# Nanobody design review: DUF2564 domain-containing protein

Target, a DUF2564 domain-containing protein: MTTRYDSSLQSQNSVSQAQNAVEKLHNAVSSALSHPTGQMIEQAHNRLAHTEQAVRQAGLAENRQAVELAEEMLAEEKSRLASLTSEEGKSNS

Starting nanobody, numbered sequentially rather than by an antibody scheme: EVQLVESGGGVVQPGGSLRLSCVASRITSSSKYRAWYRQTPGNQRDWLATISRRGRTAYADSVKGRFTVSRDNAKNTVYLQMNSLRPEDTALYYCRDNSNDYWGQGTLVTVSS

Predicted complex (target, then binder):
Amino acid sequence: MTTRYDSSLQSQNSVSQAQNAVEKLHNAVSSALSHPTGQMIEQAHNRLAHTEQAVRQAGLAENRQAVELAEEMLAEEKSRLASLTSEEGKSNS
Amino acid sequence: EVQLVESGGGVVQPGGSLRLSCVASRITSSSKYRAWYRQTPGNQRDWLATISRRGRTAYADSVKGRFTVSRDNAKNTVYLQMNSLRPEDTALYYCRDNSNDYWGQGTLVTVSS
Repeated sequence: MTTRYDSSLQSQNSVSQAQNAVEKLHNAVSSALSHPTGQMIEQAHNRLAHTEQAVRQAGLAENRQAVELAEEMLAEEKSRLASLTSEEGKSNS
Repeated sequence: EVQLVESGGGVVQPGGSLRLSCVASRITSSSKYRAWYRQTPGNQRDWLATISRRGRTAYADSVKGRFTVSRDNAKNTVYLQMNSLRPEDTALYYCRDNSNDYWGQGTLVTVSS
């Protein structure tokens, strides 16, 4: 495991990458909410996984306010997507 | 259905200042975050700054210390104060609100001597 330097090696510009990733996640979740097909929901989950990785990579950056805001925004999108996944699974029955 | 209108762009000399405005066409309770981005030709939009409804702010490293985001809740307006401008700040500037599903036209800032 080489976690000792993950933030210093992969955190260059990592805050901007995390903020951009959250913005793209927001769009994907909004699209899945407006058109909840299995494909759209799967795409939103894939975007979520990518965004979680980007935010984790930013997690040790010195720009603490931007990291904390990205984490908060990510948590909100996770909650939005979770509500759709629960409802989508039931409403199609 | 919230529309955002960016304004305040223009031509300014290096070292100068400019204030951008982002006005929402309607006030909405679902708005929690408003953010500024900029885009140069051939590149993706880059995040610059965010302000939350509660007034928390965050800045990209490239503009921290030079740009300040602020809000006037009575006018549903967010401002971007840009100081110590450089030629590389030349871009089309966009505002985004988390309740908005699309990008506006943006406002052009040109920093040139």

All structures and mutation effects described here were computed, not measured.

## 1. Arginine 96 to tryptophan

The binder's Arg96, in CDR3, formed a salt bridge with target Glu23 and a hydrogen bond to Asn27. Set against the starting design, the tryptophan variant had superior predicted binding and became the best design so far. Trp96 packed against target Glu23, His26 and Met73. Its broad ring, spanning two helical segments, probably gained more from burial than arginine had from polar bonds.

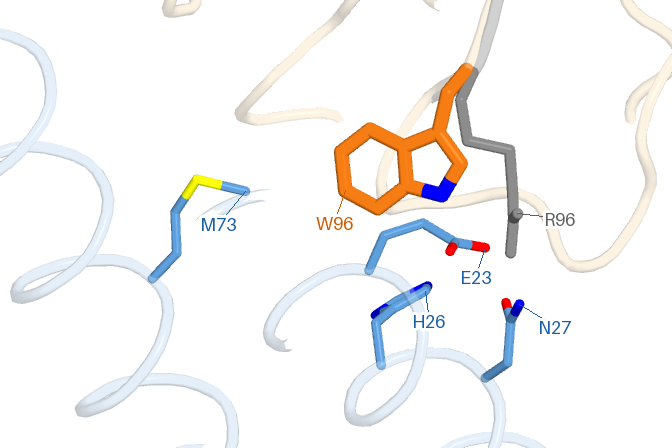
Arginine 96 to tryptophan, with the old binder laid onto the new pose, the old side chain gray, the new one orange, and target Glu23, His26, Asn27 and Met73 blue. Here and below, any dashes link polar atoms that lie close in one sampled model; the text goes by what most predictions agree on, which may be fewer bonds.

## 2. Serine 29 to aspartate

The binder's Ser29, in CDR1, had no lasting contact with the target. After the mutation, predicted affinity was about the same, and serine was kept. Asp29 also made no stable contact, so its charge probably had nothing to act on.

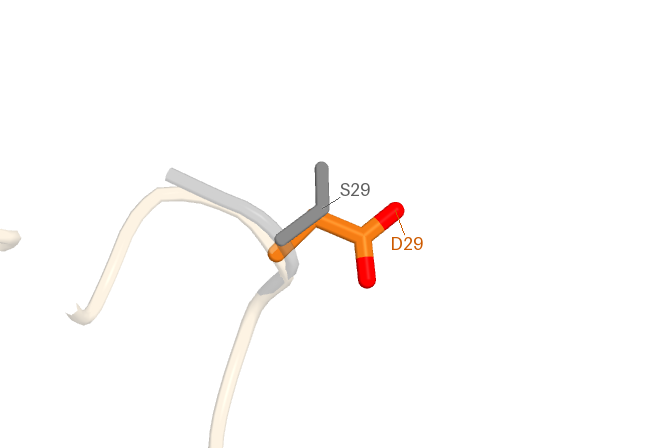
Serine 29 to aspartate, with no target residue near enough to draw.

## 3. Tryptophan 96 to aspartate

The binder's Trp96 lay against target Glu23, His26 and Met73. Aspartate here was expected to lower affinity sharply and was rejected. Asp96 held no contact, the pose shifted, and binder Lys32 and Tyr33 lost contact with target Glu76 and Leu69, respectively. A short acid probably could not fill the ring's space and may have been repelled by Glu23.

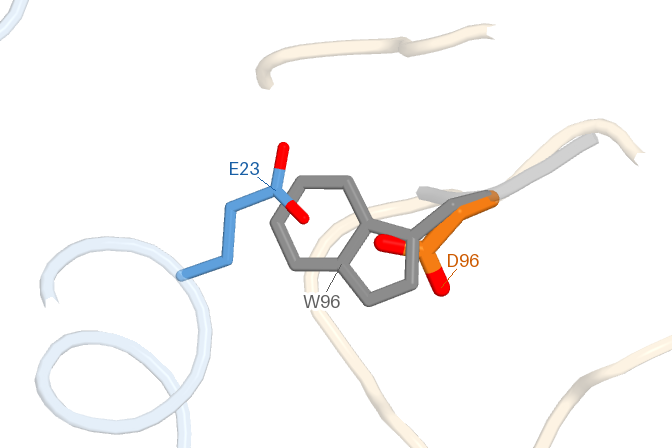
Tryptophan 96 to aspartate near target Glu23, with the old binder laid onto the new pose.

## 4. Tyrosine 33 to methionine and tryptophan 96 to asparagine

The binder's Tyr33, in CDR1, packed on target Leu69 and Met73 and hydrogen-bonded to Glu72, while Trp96 covered Glu23, His26 and Met73. Per the model, the pair probably impaired recognition severely, and neither mutation was kept. The binder adopted a different pose, with Met33 against target Gln19, Glu23 and Met73 and Asn96 disengaged. Removing both rings around Met73 may have left too little to anchor the original placement.

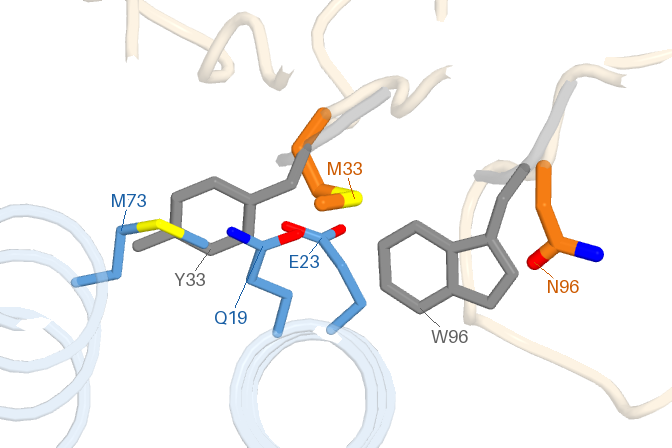
Tyrosine 33 to methionine and tryptophan 96 to asparagine near target Gln19, Glu23 and Met73, with the old binder laid onto the new pose.

## 5. Arginine 56 to lysine and tyrosine 59 to serine

In the binder's CDR2, Arg56 formed a salt bridge with target Glu72, and the backbone of Tyr59 hydrogen-bonded to Asn63. Judged against the best design so far, this variant's modelled hold was neither firmer nor looser, and it was set aside. Lys56 paired with target Glu68 and Glu72 and touched Leu69, while Ser59 kept the backbone bond. Preserving the positive charge and that bond was apparently enough.

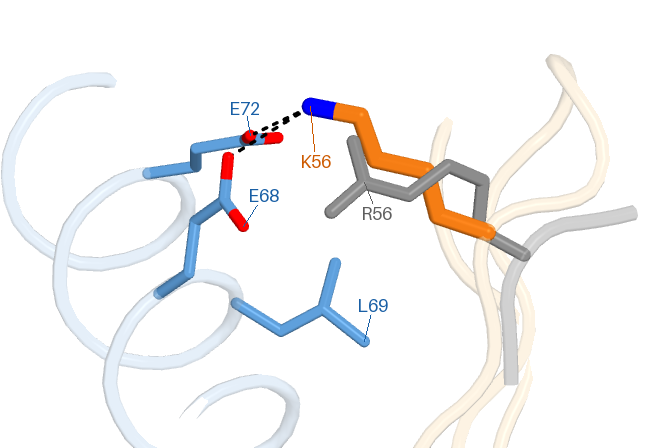
Arginine 56 to lysine beside target Glu68, Leu69 and Glu72.

## 6. Asparagine 100 to serine

The binder's Asn100, in CDR3, only grazed target His26 and Asn27. The serine variant's predicted binding was indistinguishable from that of the best design so far, so asparagine stayed. Ser100 made a backbone hydrogen bond to target His26, which brought no evident gain.

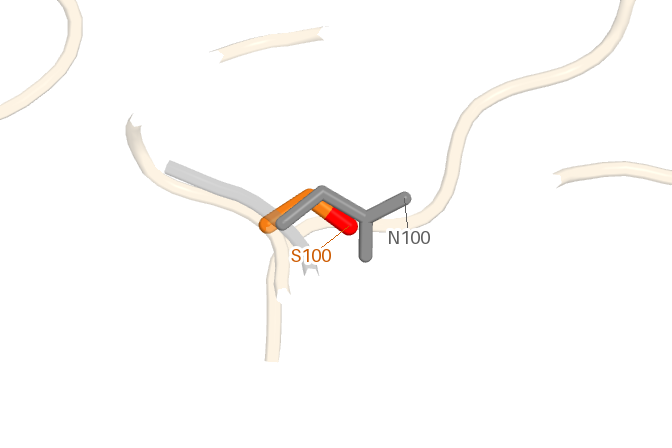
Asparagine 100 to serine, with no target residue within drawing range.

## 7. Asparagine 100 to valine

This variant again replaced the binder's Asn100, at the fringe of target His26 and Asn27. With valine, computed affinity was essentially unchanged, and the mutation was dropped. Val100 made the same backbone bond as serine had. Similar results for polar and nonpolar residues suggested that this side chain contributed little.

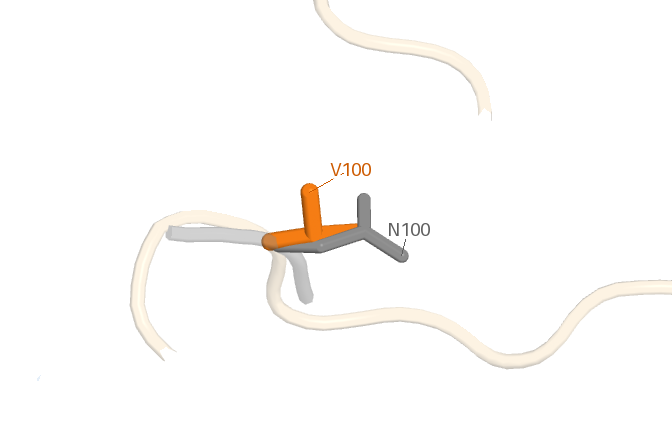
Asparagine 100 to valine, with no target residue close enough to show.

## 8. Threonine 57 to serine and tryptophan 96 to arginine

The binder's Thr57, in CDR2, brushed target Gln65, and Trp96 packed on Glu23, His26 and Met73. Together the mutations were expected to lower affinity greatly, and both were discarded.

Ser57 still only brushed Gln65, and Arg96 regained its salt bridge to Glu23. Binder Trp47 picked up target Val15 and Ser16, but three binder contacts disappeared: Tyr33 with Glu72, Tyr37 with Glu23, and Ala58 with Gln65. Given the first variant, losing tryptophan was the likelier cause.

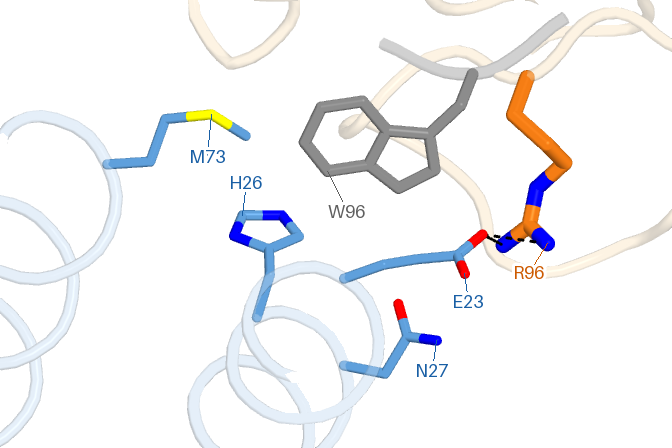
Tryptophan 96 to arginine beside target Glu23, His26, Asn27 and Met73.

## 9. Tyrosine 33 to phenylalanine and tryptophan 96 to asparagine

The binder's Tyr33 bonded to target Glu72 and packed on Leu69 and Met73, while Trp96 rested on Glu23, His26 and Met73. The model indicated that these mutations probably impaired recognition badly, and they were rejected. No reliable placement emerged, so new contacts could not be read. Phenylalanine lacks the hydroxyl for a side-chain hydrogen bond, but its effect could not be separated from the loss of tryptophan.

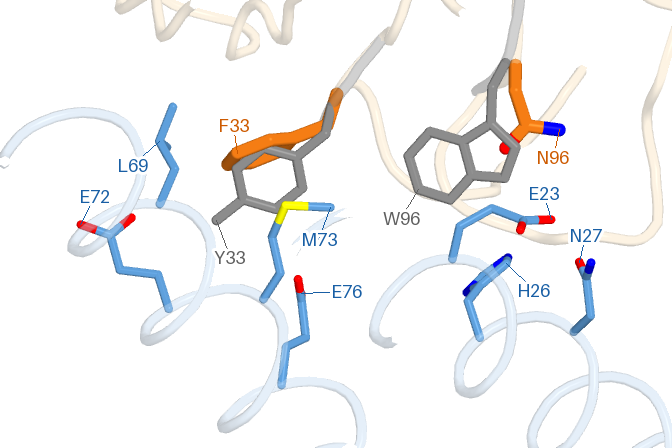
Tyrosine 33 to phenylalanine and tryptophan 96 to asparagine, laid onto the earlier design's pose near target Glu23, His26, Leu69, Glu72 and Met73.

## 10. Serine 30 to arginine and tyrosine 59 to threonine

The binder's Ser30, in CDR1, had no stable target contact, and Tyr59 bonded to target Asn63 through its backbone. This variant's predicted hold was firmer, and it became the best design so far with both mutations. Arg30 made no lasting contact, and Thr59 kept the same backbone bond. The contacts therefore did not explain the gain.

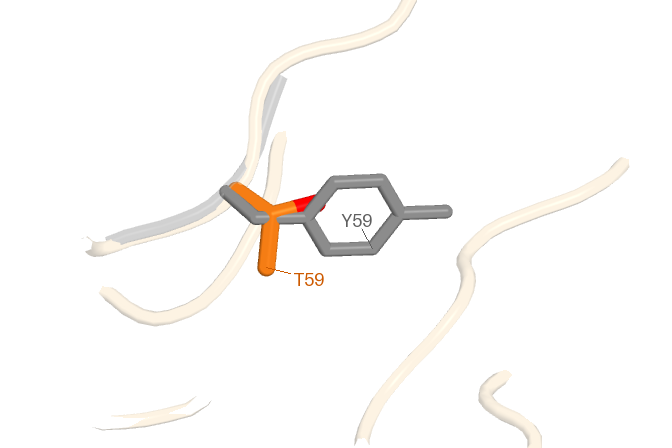
Tyrosine 59 to threonine, with no target residue near enough to draw.

## 11. Lysine 32 to arginine and alanine 58 to leucine

The binder's Lys32, in CDR1, packed against target Glu76 and formed a salt bridge with it. Ala58, in CDR2, sat against target Gln65 and Ala66. Compared with the best design so far, the variant's predicted binding was far inferior, and it was discarded. The model could not place it with confidence. Since arginine preserved the charge, crowding by leucine was a plausible cause, though neither mutation was tested alone.

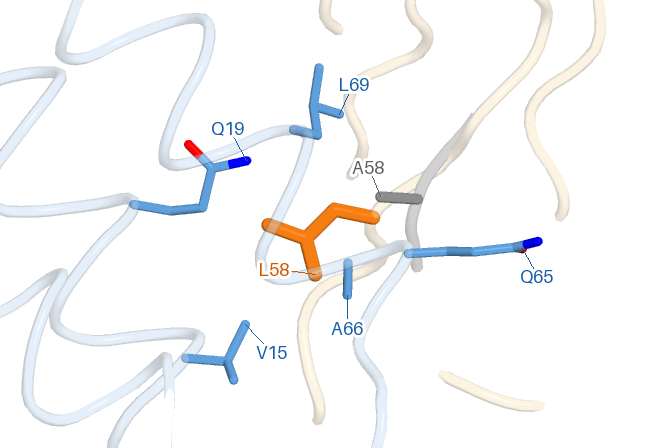
Alanine 58 to leucine among target Val15, Gln19, Gln65, Ala66 and Leu69.

## 12. Glycine 55 to aspartate and threonine 59 to tyrosine

The binder's Gly55, in CDR2, had no persistent target contact, while Thr59 made the backbone bond to target Asn63. After these mutations, predicted affinity was lower, and neither was kept. Asp55 made no contact and Tyr59 retained the bond, leaving no visible explanation. Losing glycine's flexibility, undoing a possible benefit of threonine, or both could have contributed.

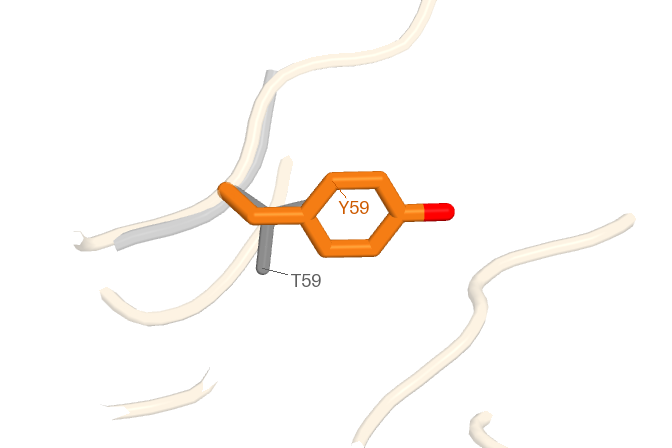
Threonine 59 to tyrosine, with no target residue within drawing range.

## 13. Asparagine 98 to glycine and asparagine 100 to aspartate

In the best design so far, both of these CDR3 asparagines made backbone hydrogen bonds to target His26. Replacing them was expected to lower affinity substantially, and the variant was rejected.

Gly98 kept its bond, but Asp100 only grazed His26. Binder Asp101 now touched target Asn27 and approached the like-charged Glu23, while Ala58 gained contact with Leu69. Binder Asp46 and Trp47 lost their bonds to target Asn20, and Arg56 lost a salt bridge to Glu68. A floppier, more acidic loop may have sat poorly near Glu23.

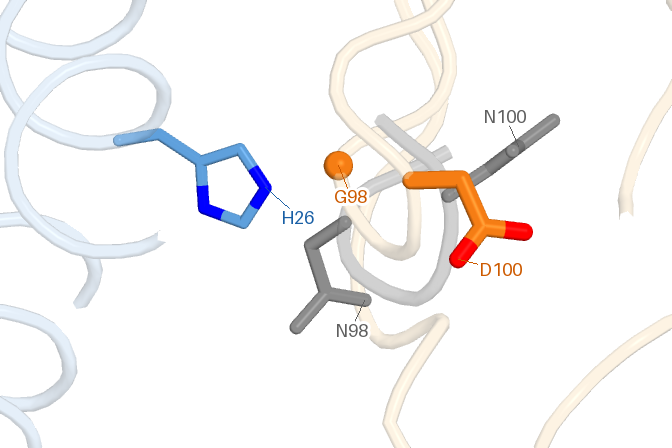
Asparagine 98 to glycine and asparagine 100 to aspartate beside target His26.

## 14. Threonine 50 to phenylalanine and threonine 59 to valine

In the binder's CDR2, Thr50 packed on target Leu69 and Thr59 bonded to Asn63. Per the model, the pair probably weakened recognition greatly, and it was dropped. Val59 kept the backbone bond, but Phe50 lay against target Gln19 and Met73 instead of Leu69. The pose shifted, and binder Asp46 lost its bond to Asn20. The ring may have been too bulky for threonine's space, although valine's share was unknown.

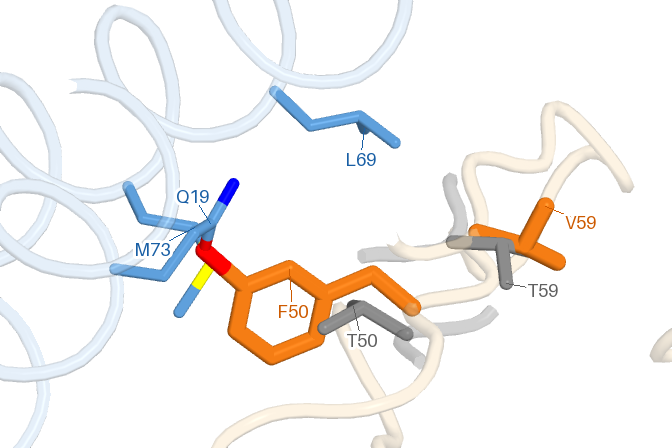
Threonine 50 to phenylalanine and threonine 59 to valine, with target Gln19, Leu69 and Met73.

## 15. Serine 29 to aspartate

The binder's Ser29, now next to Arg30, still had no stable target contact. The aspartate variant's modelled hold was neither firmer nor looser, and serine remained. Asp29 again engaged nothing. Elsewhere, binder Asp46 gained a hydrogen bond to target Ser11 without apparent benefit.

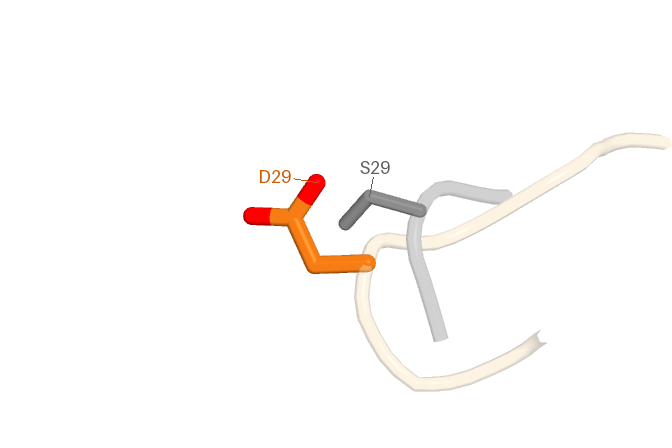
Serine 29 to aspartate, with no target residue close enough to show.

## 16. Threonine 57 to serine and aspartate 101 to tyrosine

The binder's Thr57 skimmed target Gln65 and Leu69, and Asp101, in CDR3, packed on target Ser30. The variant's predicted binding was superior to that of the best design so far, which it replaced.

Ser57 remained peripheral. Tyr101 lay along target Asn27, Ser30 and Ser31, with a backbone hydrogen bond to Asn27 and another hydrogen bond to Ser34. This wider coverage of a polar helix face, or the removal of an acid, plausibly helped, though the two mutations were not separated.

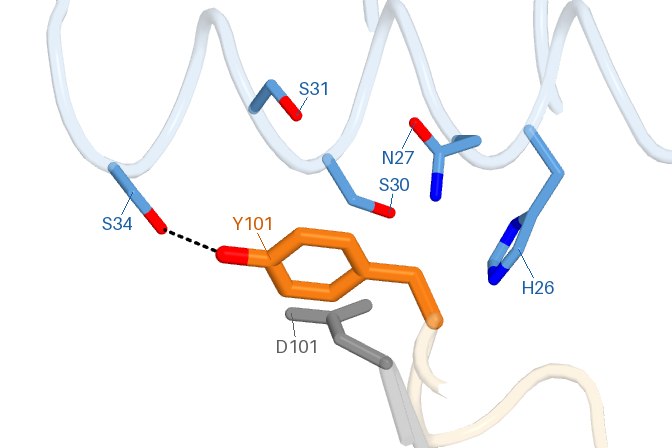
Aspartate 101 to tyrosine along target His26, Asn27, Ser30, Ser31 and Ser34.

## 17. Tyrosine 101 to glutamine

The binder's Tyr101 covered the target helix from Asn27 to Ser34. With glutamine, predicted affinity was about the same, and tyrosine was retained. Gln101 hydrogen-bonded to target Ser31 and to both the backbone and side chain of Asn27, and it packed on Ser30. A neutral polar side chain with enough reach apparently served as well as a ring.

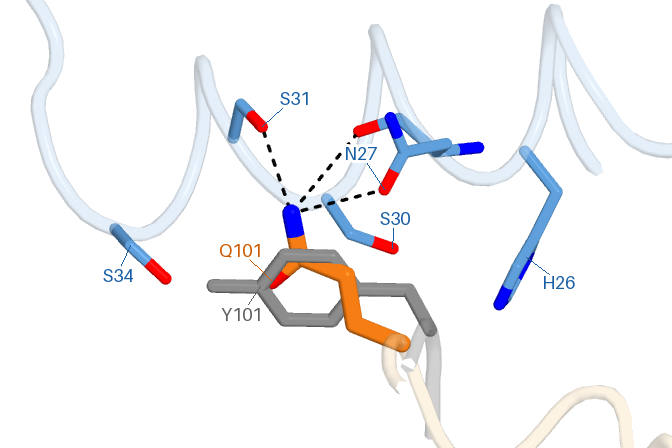
Tyrosine 101 to glutamine along target His26, Asn27, Ser30, Ser31 and Ser34.

## 18. Tryptophan 96 to arginine and tyrosine 101 to aspartate

The binder's Trp96 packed on target Glu23, His26 and Met73, and Tyr101 contacted Asn27, Ser30, Ser31 and Ser34. Restoring both starting residues was expected to lower affinity, and the variant was rejected. Arg96 paired with target Glu23 and bonded to Asn27, while Asp101 bonded to His26 and Ser30 and packed on the latter. These polar bonds probably did not make up for the lost packing.

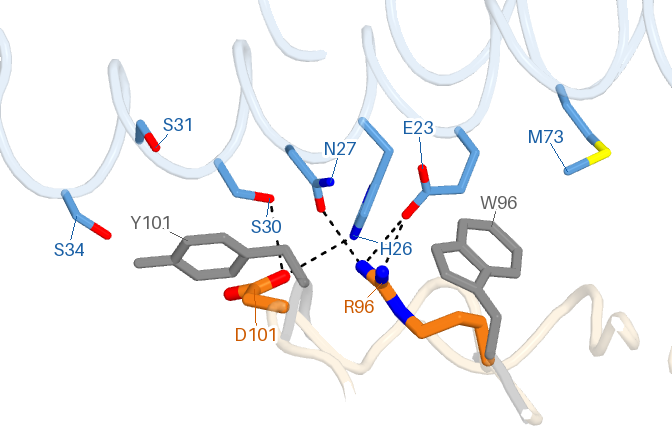
Tryptophan 96 to arginine and tyrosine 101 to aspartate, with target Glu23, His26, Asn27, Ser30, Ser31, Ser34 and Met73.

## 19. Arginine 30 to aspartate and tryptophan 96 to arginine

The binder's Arg30 now lay near the like-charged target Arg80, and Trp96 still rested on Glu23, His26 and Met73. According to the model, the pair probably impaired recognition markedly, and neither mutation was kept. Asp30 formed no salt bridge with Arg80 or any other stable contact. Arg96 paired with target Glu23, and binder Tyr101 lost its backbone bond to Asn27. Losing tryptophan was again the likelier cause, though not isolated here.

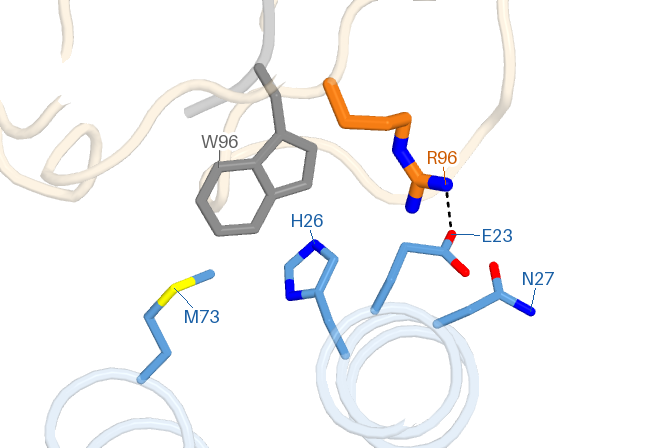
Tryptophan 96 to arginine beside target Glu23, His26, Asn27 and Met73.

## The resulting design

Variant 16 was the best overall, with a confidently modelled interface and far better predicted binding than the start. It carried Arg30, Ser57, Thr59, Trp96 and Tyr101.

Final sequence: EVQLVESGGGVVQPGGSLRLSCVASRITSRSKYRAWYRQTPGNQRDWLATISRRGRSATADSVKGRFTVSRDNAKNTVYLQMNSLRPEDTALYYCWDNSNYYWGQGTLVTVSS

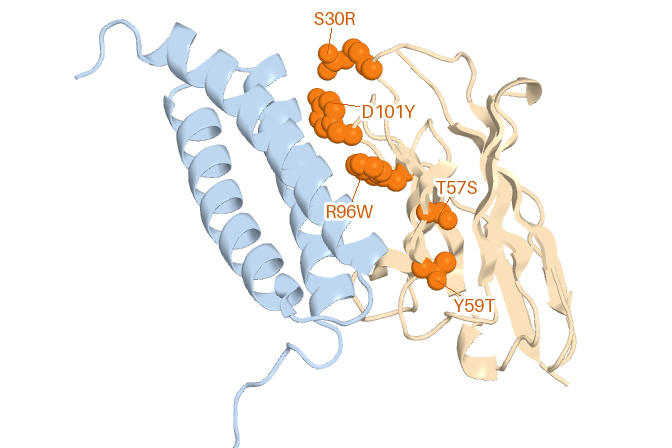
The whole final complex, with the target pale blue, the binder pale orange, and side chains that differ from the start as orange spheres.

## What the predictions favor for this target

The clearest preference was for tryptophan at binder position 96, against target Glu23, His26 and Met73. Every variant that replaced it had weaker predicted binding. Beside it, Tyr33 covered target Leu69 and Met73 and bonded to Glu72, though it was only ever changed along with Trp96. At binder position 101, the predictions favored a long, neutral hydrogen-bonding residue, tyrosine or glutamine, along target Asn27, Ser30 and Ser31.

Positive binder residues complemented the target's acidic helix: Lys32 at Glu76, and arginine or lysine at position 56 near Glu68 and Glu72. Binder positions 59, 98 and 100 bonded through their backbones, and position 29 tolerated aspartate. Framework residues Tyr37, Gln44, Asp46, Trp47, Asp61 and Trp103 also contacted the target but were never varied.

The predictions argued against short polar residues or arginine at binder position 96. More tentatively, because the evidence came from paired mutations, they favored keeping positions 50 and 58 small and avoiding glycine at 98 combined with an added acid at 100.